# Fitting a nanobody to the β-sheet of RraB

The site on RraB, a bacterial inhibitor of ribonuclease E, posed a problem of mixed chemistry. Its strands presented nonpolar side chains among charged, mostly acidic ones, so a binder had to cover greasy surface without leaving buried charges unpaired.

Target sequence: MTQTLNRLRKLQITDDEELKLEYFFYTNTQNKAAQLAAEMEKLHYTVKHGVSAGDKNLFIVTGWTTRMKMSDEIVRKWTNKMCETGYIFDCEFDGWETNPDQDDSE

Starting nanobody: EVQLVESGGGLVQAGGSLRLSCAASGSTFSVIRSRWYRQAPGKQRELVASIGFDGSTNYVDSVKGRFTISRDNAENTLYLQMNSLKPEDTAVYYCWDRYIGPGRQSYWGQGTQVTVSS

Predicted starting complex, target first:
């Protein structure tokens, strides 16, 4: 379980709360990152991809999901889906973050 | 490991300005995202501003047009320029960095107090 989920429970975020999650992947080529980004767009997630500022051989795919309930089951299933999708496109899922007080800033 | 240290907080009159800094020491690994949060007494910690690896920014509505987040990657320093301060901006401000790559994690600063008097 990531630190972010534990922090949500400390902040009294209930299972019923719907939040967007910020996801992170990394990979070693621009082409792999672009292919994963296209898959994230099919899910209606926002997505950006590009080279890391700290490592020019590290490519990043990141963005925000649609809103989902913050139950342990839903987040765990989503995380498994993200890991599986990353495996398919040879991109490492690097976890997720969120903010309990969200605005829909696009 | 990485340590984040905020500075620039203090007491200021309403309408005034402050510039917060958050210096990262230790590692210079890839920062994927930086944020400023704040927590007023008796309230939950809330996001104030975020900046991504591509320089894109987001702000909570209550600070849009008044606060500007920026990052100097060469100095490993995150900034929050706070203009037109209001008493409701009074809070402890925390910086937060997320690093990407194997064994990387996120880090919090210890916070700096901002107090806006009317």
């Amino acid at each position: 379980m990531t630190q972010t989920l534990n922090r949500l429970r400390k902040l009294q975020i209930t299972d019923d709360e719907e939040l967007k999650l910020e996801y992170f992947f990394y990979t070693n080529t621009q082409n792999k990152a672009a292919q994963l980004a296209a898959e994230m767009e099919k899910l209606h997630y926002t997505v950006k991809h590009g080279v890391s500022a700290g490592d020019k051989n590290l490519f990043i795919v990141t963005g925000w999901t649609t809103r989902m309930k913050m139950s342990d089951e839903i987040v765990r299933k989503w995380t498994n889906k993200m890991c599986e999708t990353g495996y398919i496109f040879d991109c490492e899922f690097d976890g997720w973050e969120t903010n309990p007080d969200q605005d829909d800033s696009e | 490991e990485v340590q984040l240290v905020e500075s620039g907080g203090g007491l200021v009159q309403a309408g005034g300005s402050l510039r917060l800094s958050c210096a990262a020491s230790g590692s210079t690994f890839s920062v994927i995202r930086s944020r400023w949060y704040r927590q007023a007494p008796g309230k939950q910690r809330e996001l104030v501003a975020s900046i991504g690896f591509d320089g894109s920014t987001n702000y909570v509505d209550s600070v849009k047009g008044r606060f500007t987040i920026s990052r100097d990657n060469a100095e490993n320093t995150l900034y929050l320029q706070m203009n037109s301060l209001k008493p409701e901006d009074t809070a402890v401000y925390y910086c937060w960095d997320r690093y990407i790559g194997p064994g990387r994690q996120s880090y919090w600063g210890q916070g700096t107090q901002v107090t806006v008097s009317s």

Numbering ran sequentially along each chain, without an antibody scheme. All structures and binding effects were computed rather than measured, and could be mistaken. Each mutant was compared with the reference, the best design up to that point.

## R104E

Binder R104, in CDR3, had no steady contact with the target. The R104E change was predicted to boost affinity, and the mutant became the reference.

E104 hydrogen-bonded to target Q3, while binder Q105 and the backbone of G101 gained hydrogen bonds to target D94. Binder R33 stopped packing on target E22 but kept their salt bridge. The charge reversal may have helped by reseating CDR3.

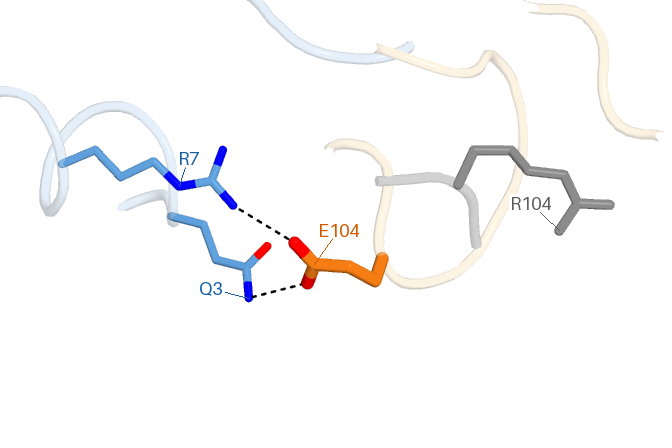
R104E near target Q3 and R7, with the old binder laid onto the new pose; old side chains are gray, new ones orange and target residues blue. Dashes in these pictures mark polar contacts in a single prediction; the description keeps to bonds found in a majority of the models.

## V31K

Binder V31, in CDR1, also lacked a steady partner. The short version for V31K was likely worse binding, so valine stayed.

K31 hydrogen-bonded to target S52, but only through its backbone. Binder R35 lost its hydrogen bond to the backbone of target T98, and binder I100 lost its packing on target I60. Those losses may have outweighed the gain.

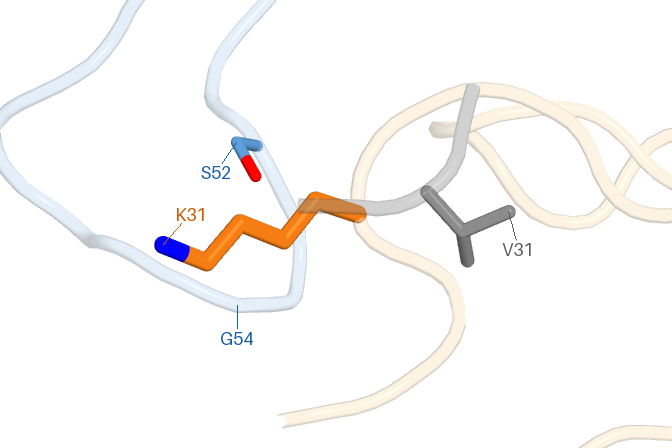
V31K beside target S52 and G54.

## R33I and Q105K

Binder R33 formed a salt bridge with target E22, and binder Q105 hydrogen-bonded to the side chain and backbone of target D94. With R33I and Q105K together, the nanobody was predicted to bind more tightly, and both were carried forward.

I33 packed on target F24, while K105 packed against D94 and formed a salt bridge with it. Binder F53 gained contacts with target K48, V51 and A53, although R35 lost its bond to T98. Each new side chain suited its neighbor, nonpolar against aromatic and positive against negative, but their contributions could not be separated.

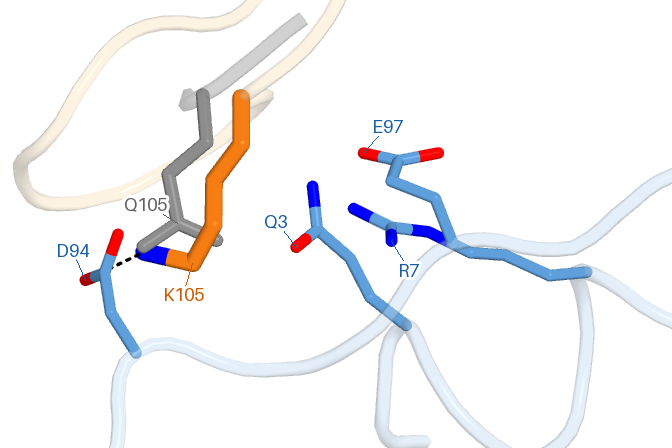
Q105K among target Q3, R7, D94 and E97.

## R98L and I100Y

In CDR3, R98 packed on target F24 and E97, formed salt bridges with D94 and E97, and hydrogen-bonded to the D94 backbone. Binder I100 packed on target Y26 and D94. For R98L with I100Y, the predicted outcome was a large loss of affinity, and neither was kept.

No reliable pose emerged. Losing the positive charge was a plausible cause, though this mutant could not distinguish that from crowding by tyrosine.

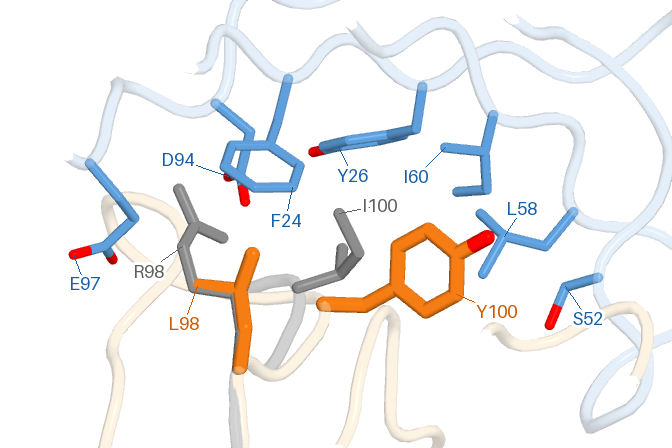
R98L and I100Y laid onto the earlier pose, near target F24, Y26, D94 and E97.

## F53P

Binder F53, in CDR2, lay across target K48 through V51, I60 and T62, and its backbone hydrogen-bonded to that of target A53. With F53P, binding was expected to fall far below the reference.

Proline reached only I60 and T62, the pose shifted, and binder D54 lost its salt bridge to target K48. Proline's small ring probably could not cover this broad patch, and its backbone nitrogen cannot donate a hydrogen bond.

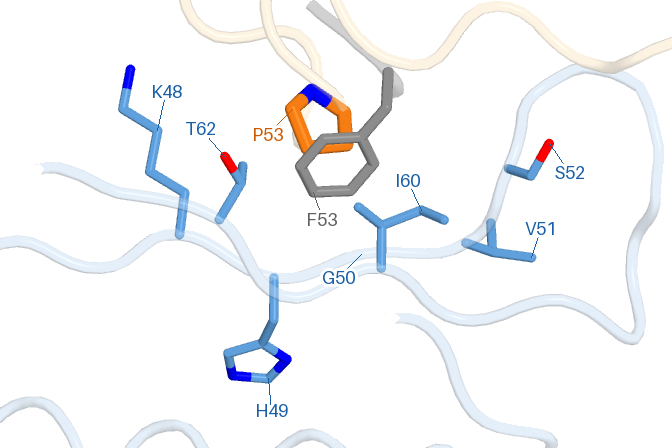
F53P against target K48 through S52, I60 and T62.

## I33F

Binder I33 packed on target F24. The I33F change was predicted to compromise affinity severely.

The mutant could not be placed confidently on the target. Since the long, flexible arginine had been accommodated here, the trouble may have been the ring's width and rigidity.

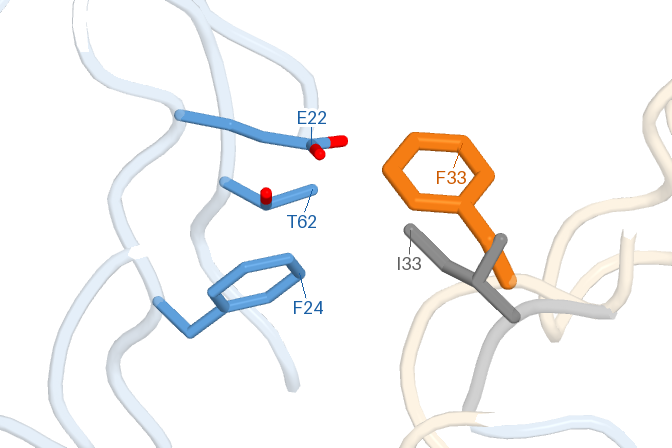
I33F laid onto the earlier pose, near target E22, F24 and T62.

## W96N

Binder W96, at the base of CDR3, packed on target E97. In brief, W96N meant likely much worse binding.

Asparagine made no steady contact and the pose moved. Binder F53 left target V51, and binder S106 lost its hydrogen bond to E97. The large indole may therefore have braced the wider interface.

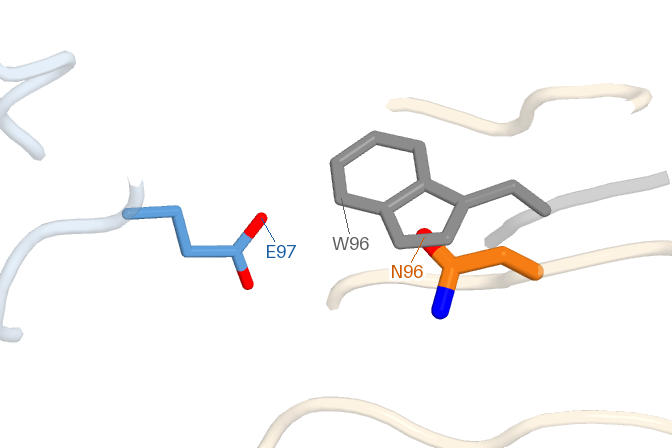
W96N beside target E97.

## S30T and D54G

Binder S30, in CDR1, only grazed target D55 and L58, while binder D54 formed a salt bridge with target K48. Carrying S30T and D54G, the nanobody was predicted to bind far more loosely, so both were dropped.

T30 packed on target G54, and the binder's new glycine made a backbone hydrogen bond with target V51. However, the pose shifted, binder I32 left target F24, and F53 lost target V51 and A53. Removing the salt bridge was a plausible cause, but neither change was tested alone.

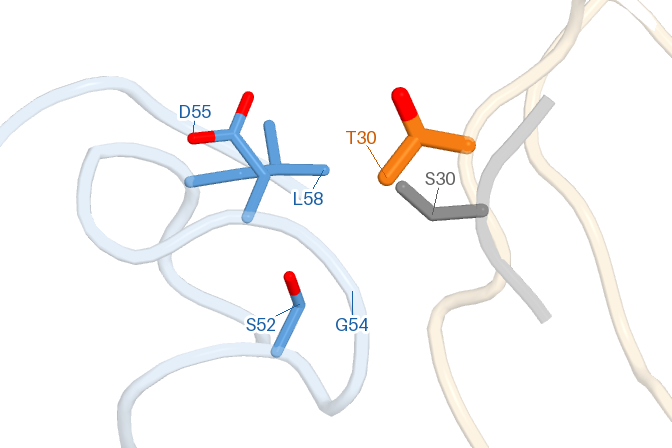
S30T near target S52, G54, D55 and L58.

## S106E

Binder S106, in CDR3, hydrogen-bonded to target E97. The prediction for S106E was a steep loss of affinity.

The model found no dependable pose. Replacing a small hydroxyl with a carboxylate beside E97 probably turned an attraction into repulsion.

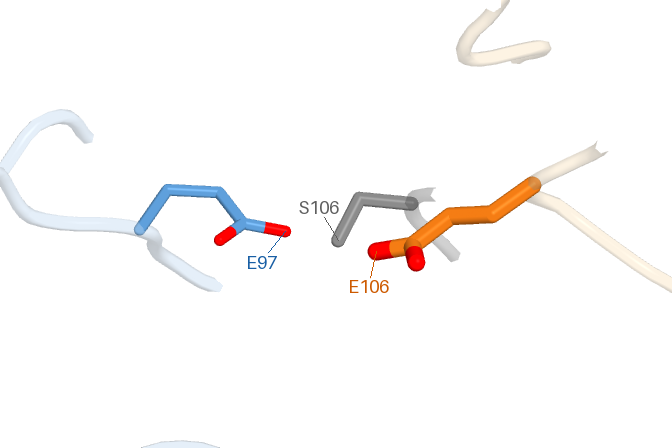
S106E with target E97.

## G52D

Binder G52, in CDR2, had no steady target contact. Once G52D was introduced, binding was expected to increase, and this mutant became the reference.

D52 formed a salt bridge with target K48, which binder D54 and S56 already engaged. The lysine apparently had room for another acidic partner, and no existing contact was lost.

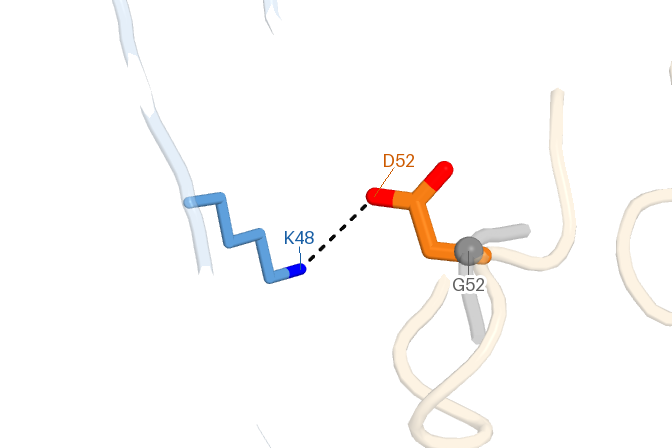
G52D beside target K48.

## R98M

Binder R98 still lay on target F24 and paired with D94 and E97. The R98M change was predicted to weaken affinity sharply.

No credible pose remained. Methionine offers a long, flexible chain without a charge, which suggested that packing alone could not replace arginine's polar bonds.

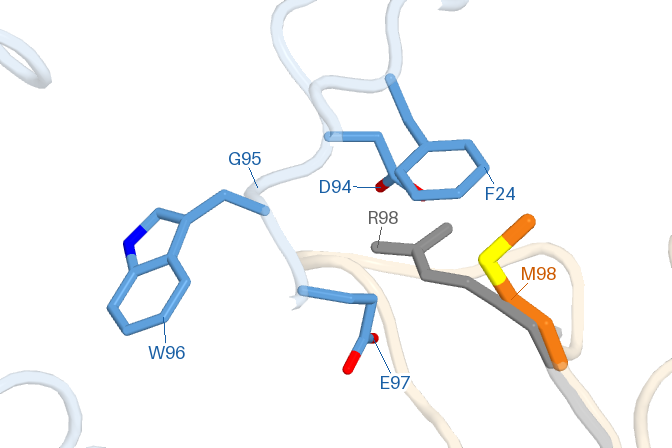
R98M laid onto the earlier pose, near target F24 and D94 through E97.

## S106N

Binder S106 held its hydrogen bond to target E97. The short account of S106N was likely worse binding, so serine stayed.

Asparagine made a hydrogen bond to E97 too, leaving the decline unexplained by the contacts.

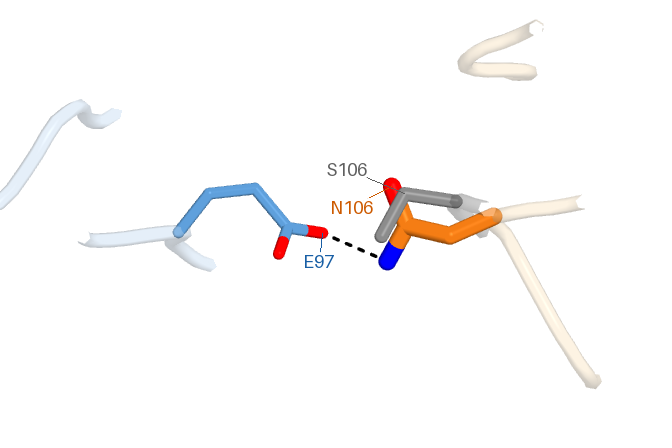
S106N beside target E97.

## F53R

Binder F53 covered the patch formed by target K48 through V51, I60 and T62. With F53R, the nanobody was predicted to bind far more loosely.

Its position on the target became uncertain. Arginine probably suffered from bringing a positive charge onto a poorly polar surface near target K48.

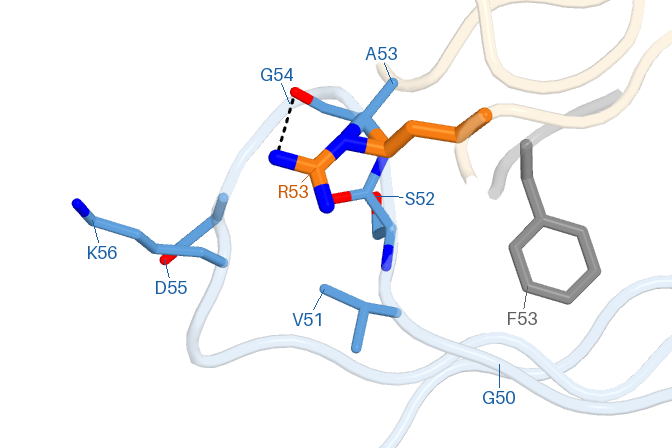
F53R with target G50 through K56.

## F53Y

The reference's F53 ring packed on that same patch, with its backbone bonded to target A53. For F53Y, the predicted outcome was a loss of affinity, and phenylalanine was retained.

Tyrosine preserved those contacts and added hydrogen bonds to the backbone of target H49 and G50. However, binder D54 and S56 both lost their hold on target K48. Accommodating the hydroxyl seemed to cost more than its new bonds repaid.

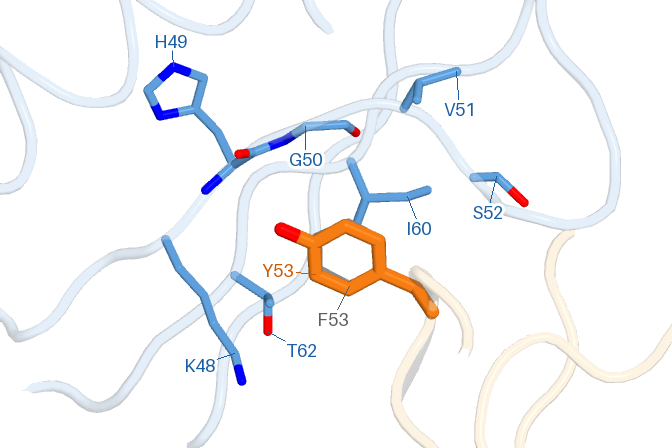
F53Y against target K48 through S52, I60 and T62.

## R98L

Here binder R98, which joined target F24, D94 and E97, was changed on its own. With R98L, binding was expected to drop far below the reference.

Again no trustworthy pose appeared. As with methionine, the missing charge was the likely reason. This change could have accounted for the earlier result with I100Y, leaving the tyrosine's own effect unknown.

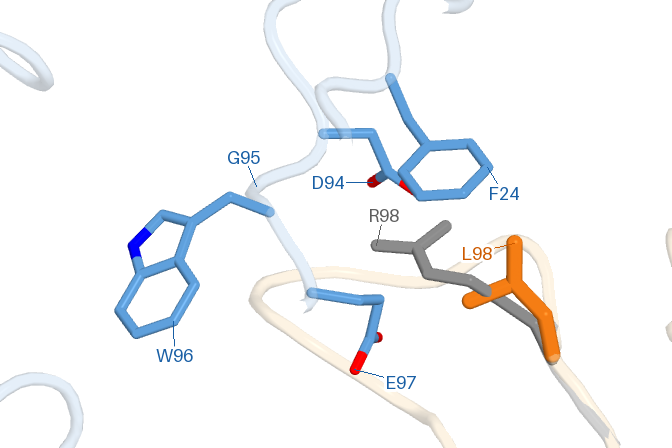
R98L laid onto the earlier pose, near target F24 and D94 through E97.

## G101R and S106T

Binder G101 only brushed target D94, while binder S106 hydrogen-bonded to target E97. Together, G101R and S106T were predicted to compromise affinity, and neither was kept.

R101 formed no salt bridge and still merely skimmed D94. T106 lost the hydrogen bond, making only faint contact with target R7 and E97. That loss may have mattered, but the two effects were not separable.

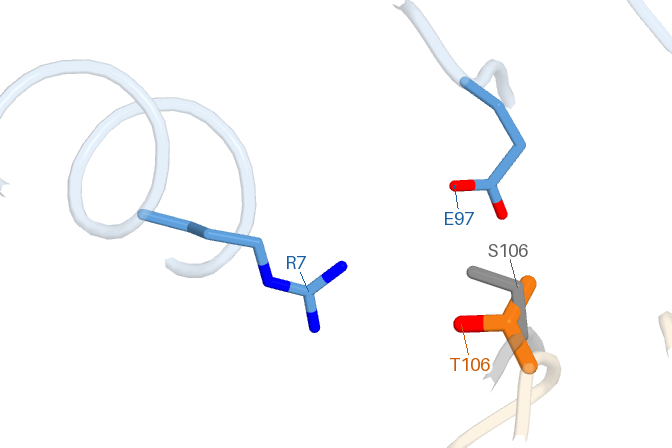
S106T near target R7 and E97.

## What the target asked of a binder

The best design carried R33I, G52D, R104E and Q105K, and was predicted to bind far better than the start, with a confidently modelled interface.

Final nanobody: EVQLVESGGGLVQAGGSLRLSCAASGSTFSVIISRWYRQAPGKQRELVASIDFDGSTNYVDSVKGRFTISRDNAENTLYLQMNSLKPEDTAVYYCWDRYIGPGEKSYWGQGTQVTVSS

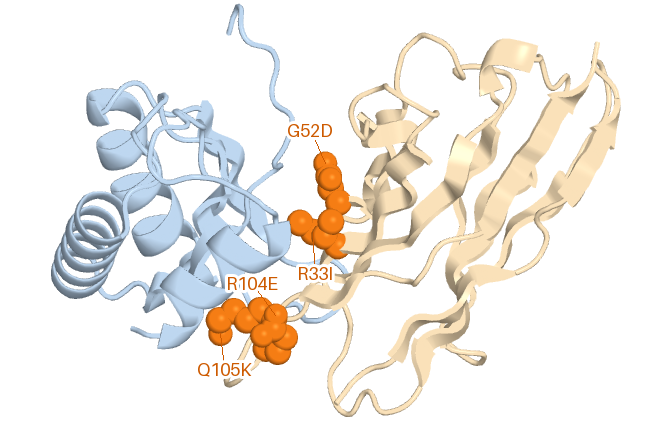
The final complex, target pale blue and binder pale orange, with side chains that differ from the start as orange spheres.

The predictions favored charge matched locally. Binder R98 and K105 met target D94, with R98 also reaching E97, and binder R35 paired with target E22. Around target K48, the preferred binder residues were acidic or polar: D52, D54 and S56. E104 was favored too, although it had no steady contact in the final model.

For packing, the predictions favored phenylalanine at binder 53, isoleucine at 33 against target F24, and tryptophan at 96 against target E97, while binder I100 covered target Y26 and I60. Serine outdid the alternatives tried at binder 106.

The changes to avoid, by these predictions, were a nonpolar residue at binder 98, an acid at 106, a rigid ring at 33, a small polar residue at 96, lysine at 31, and proline, arginine or even tyrosine at 53. New hydrogen bonds did not pay off in mutants that gave up the grip on target K48.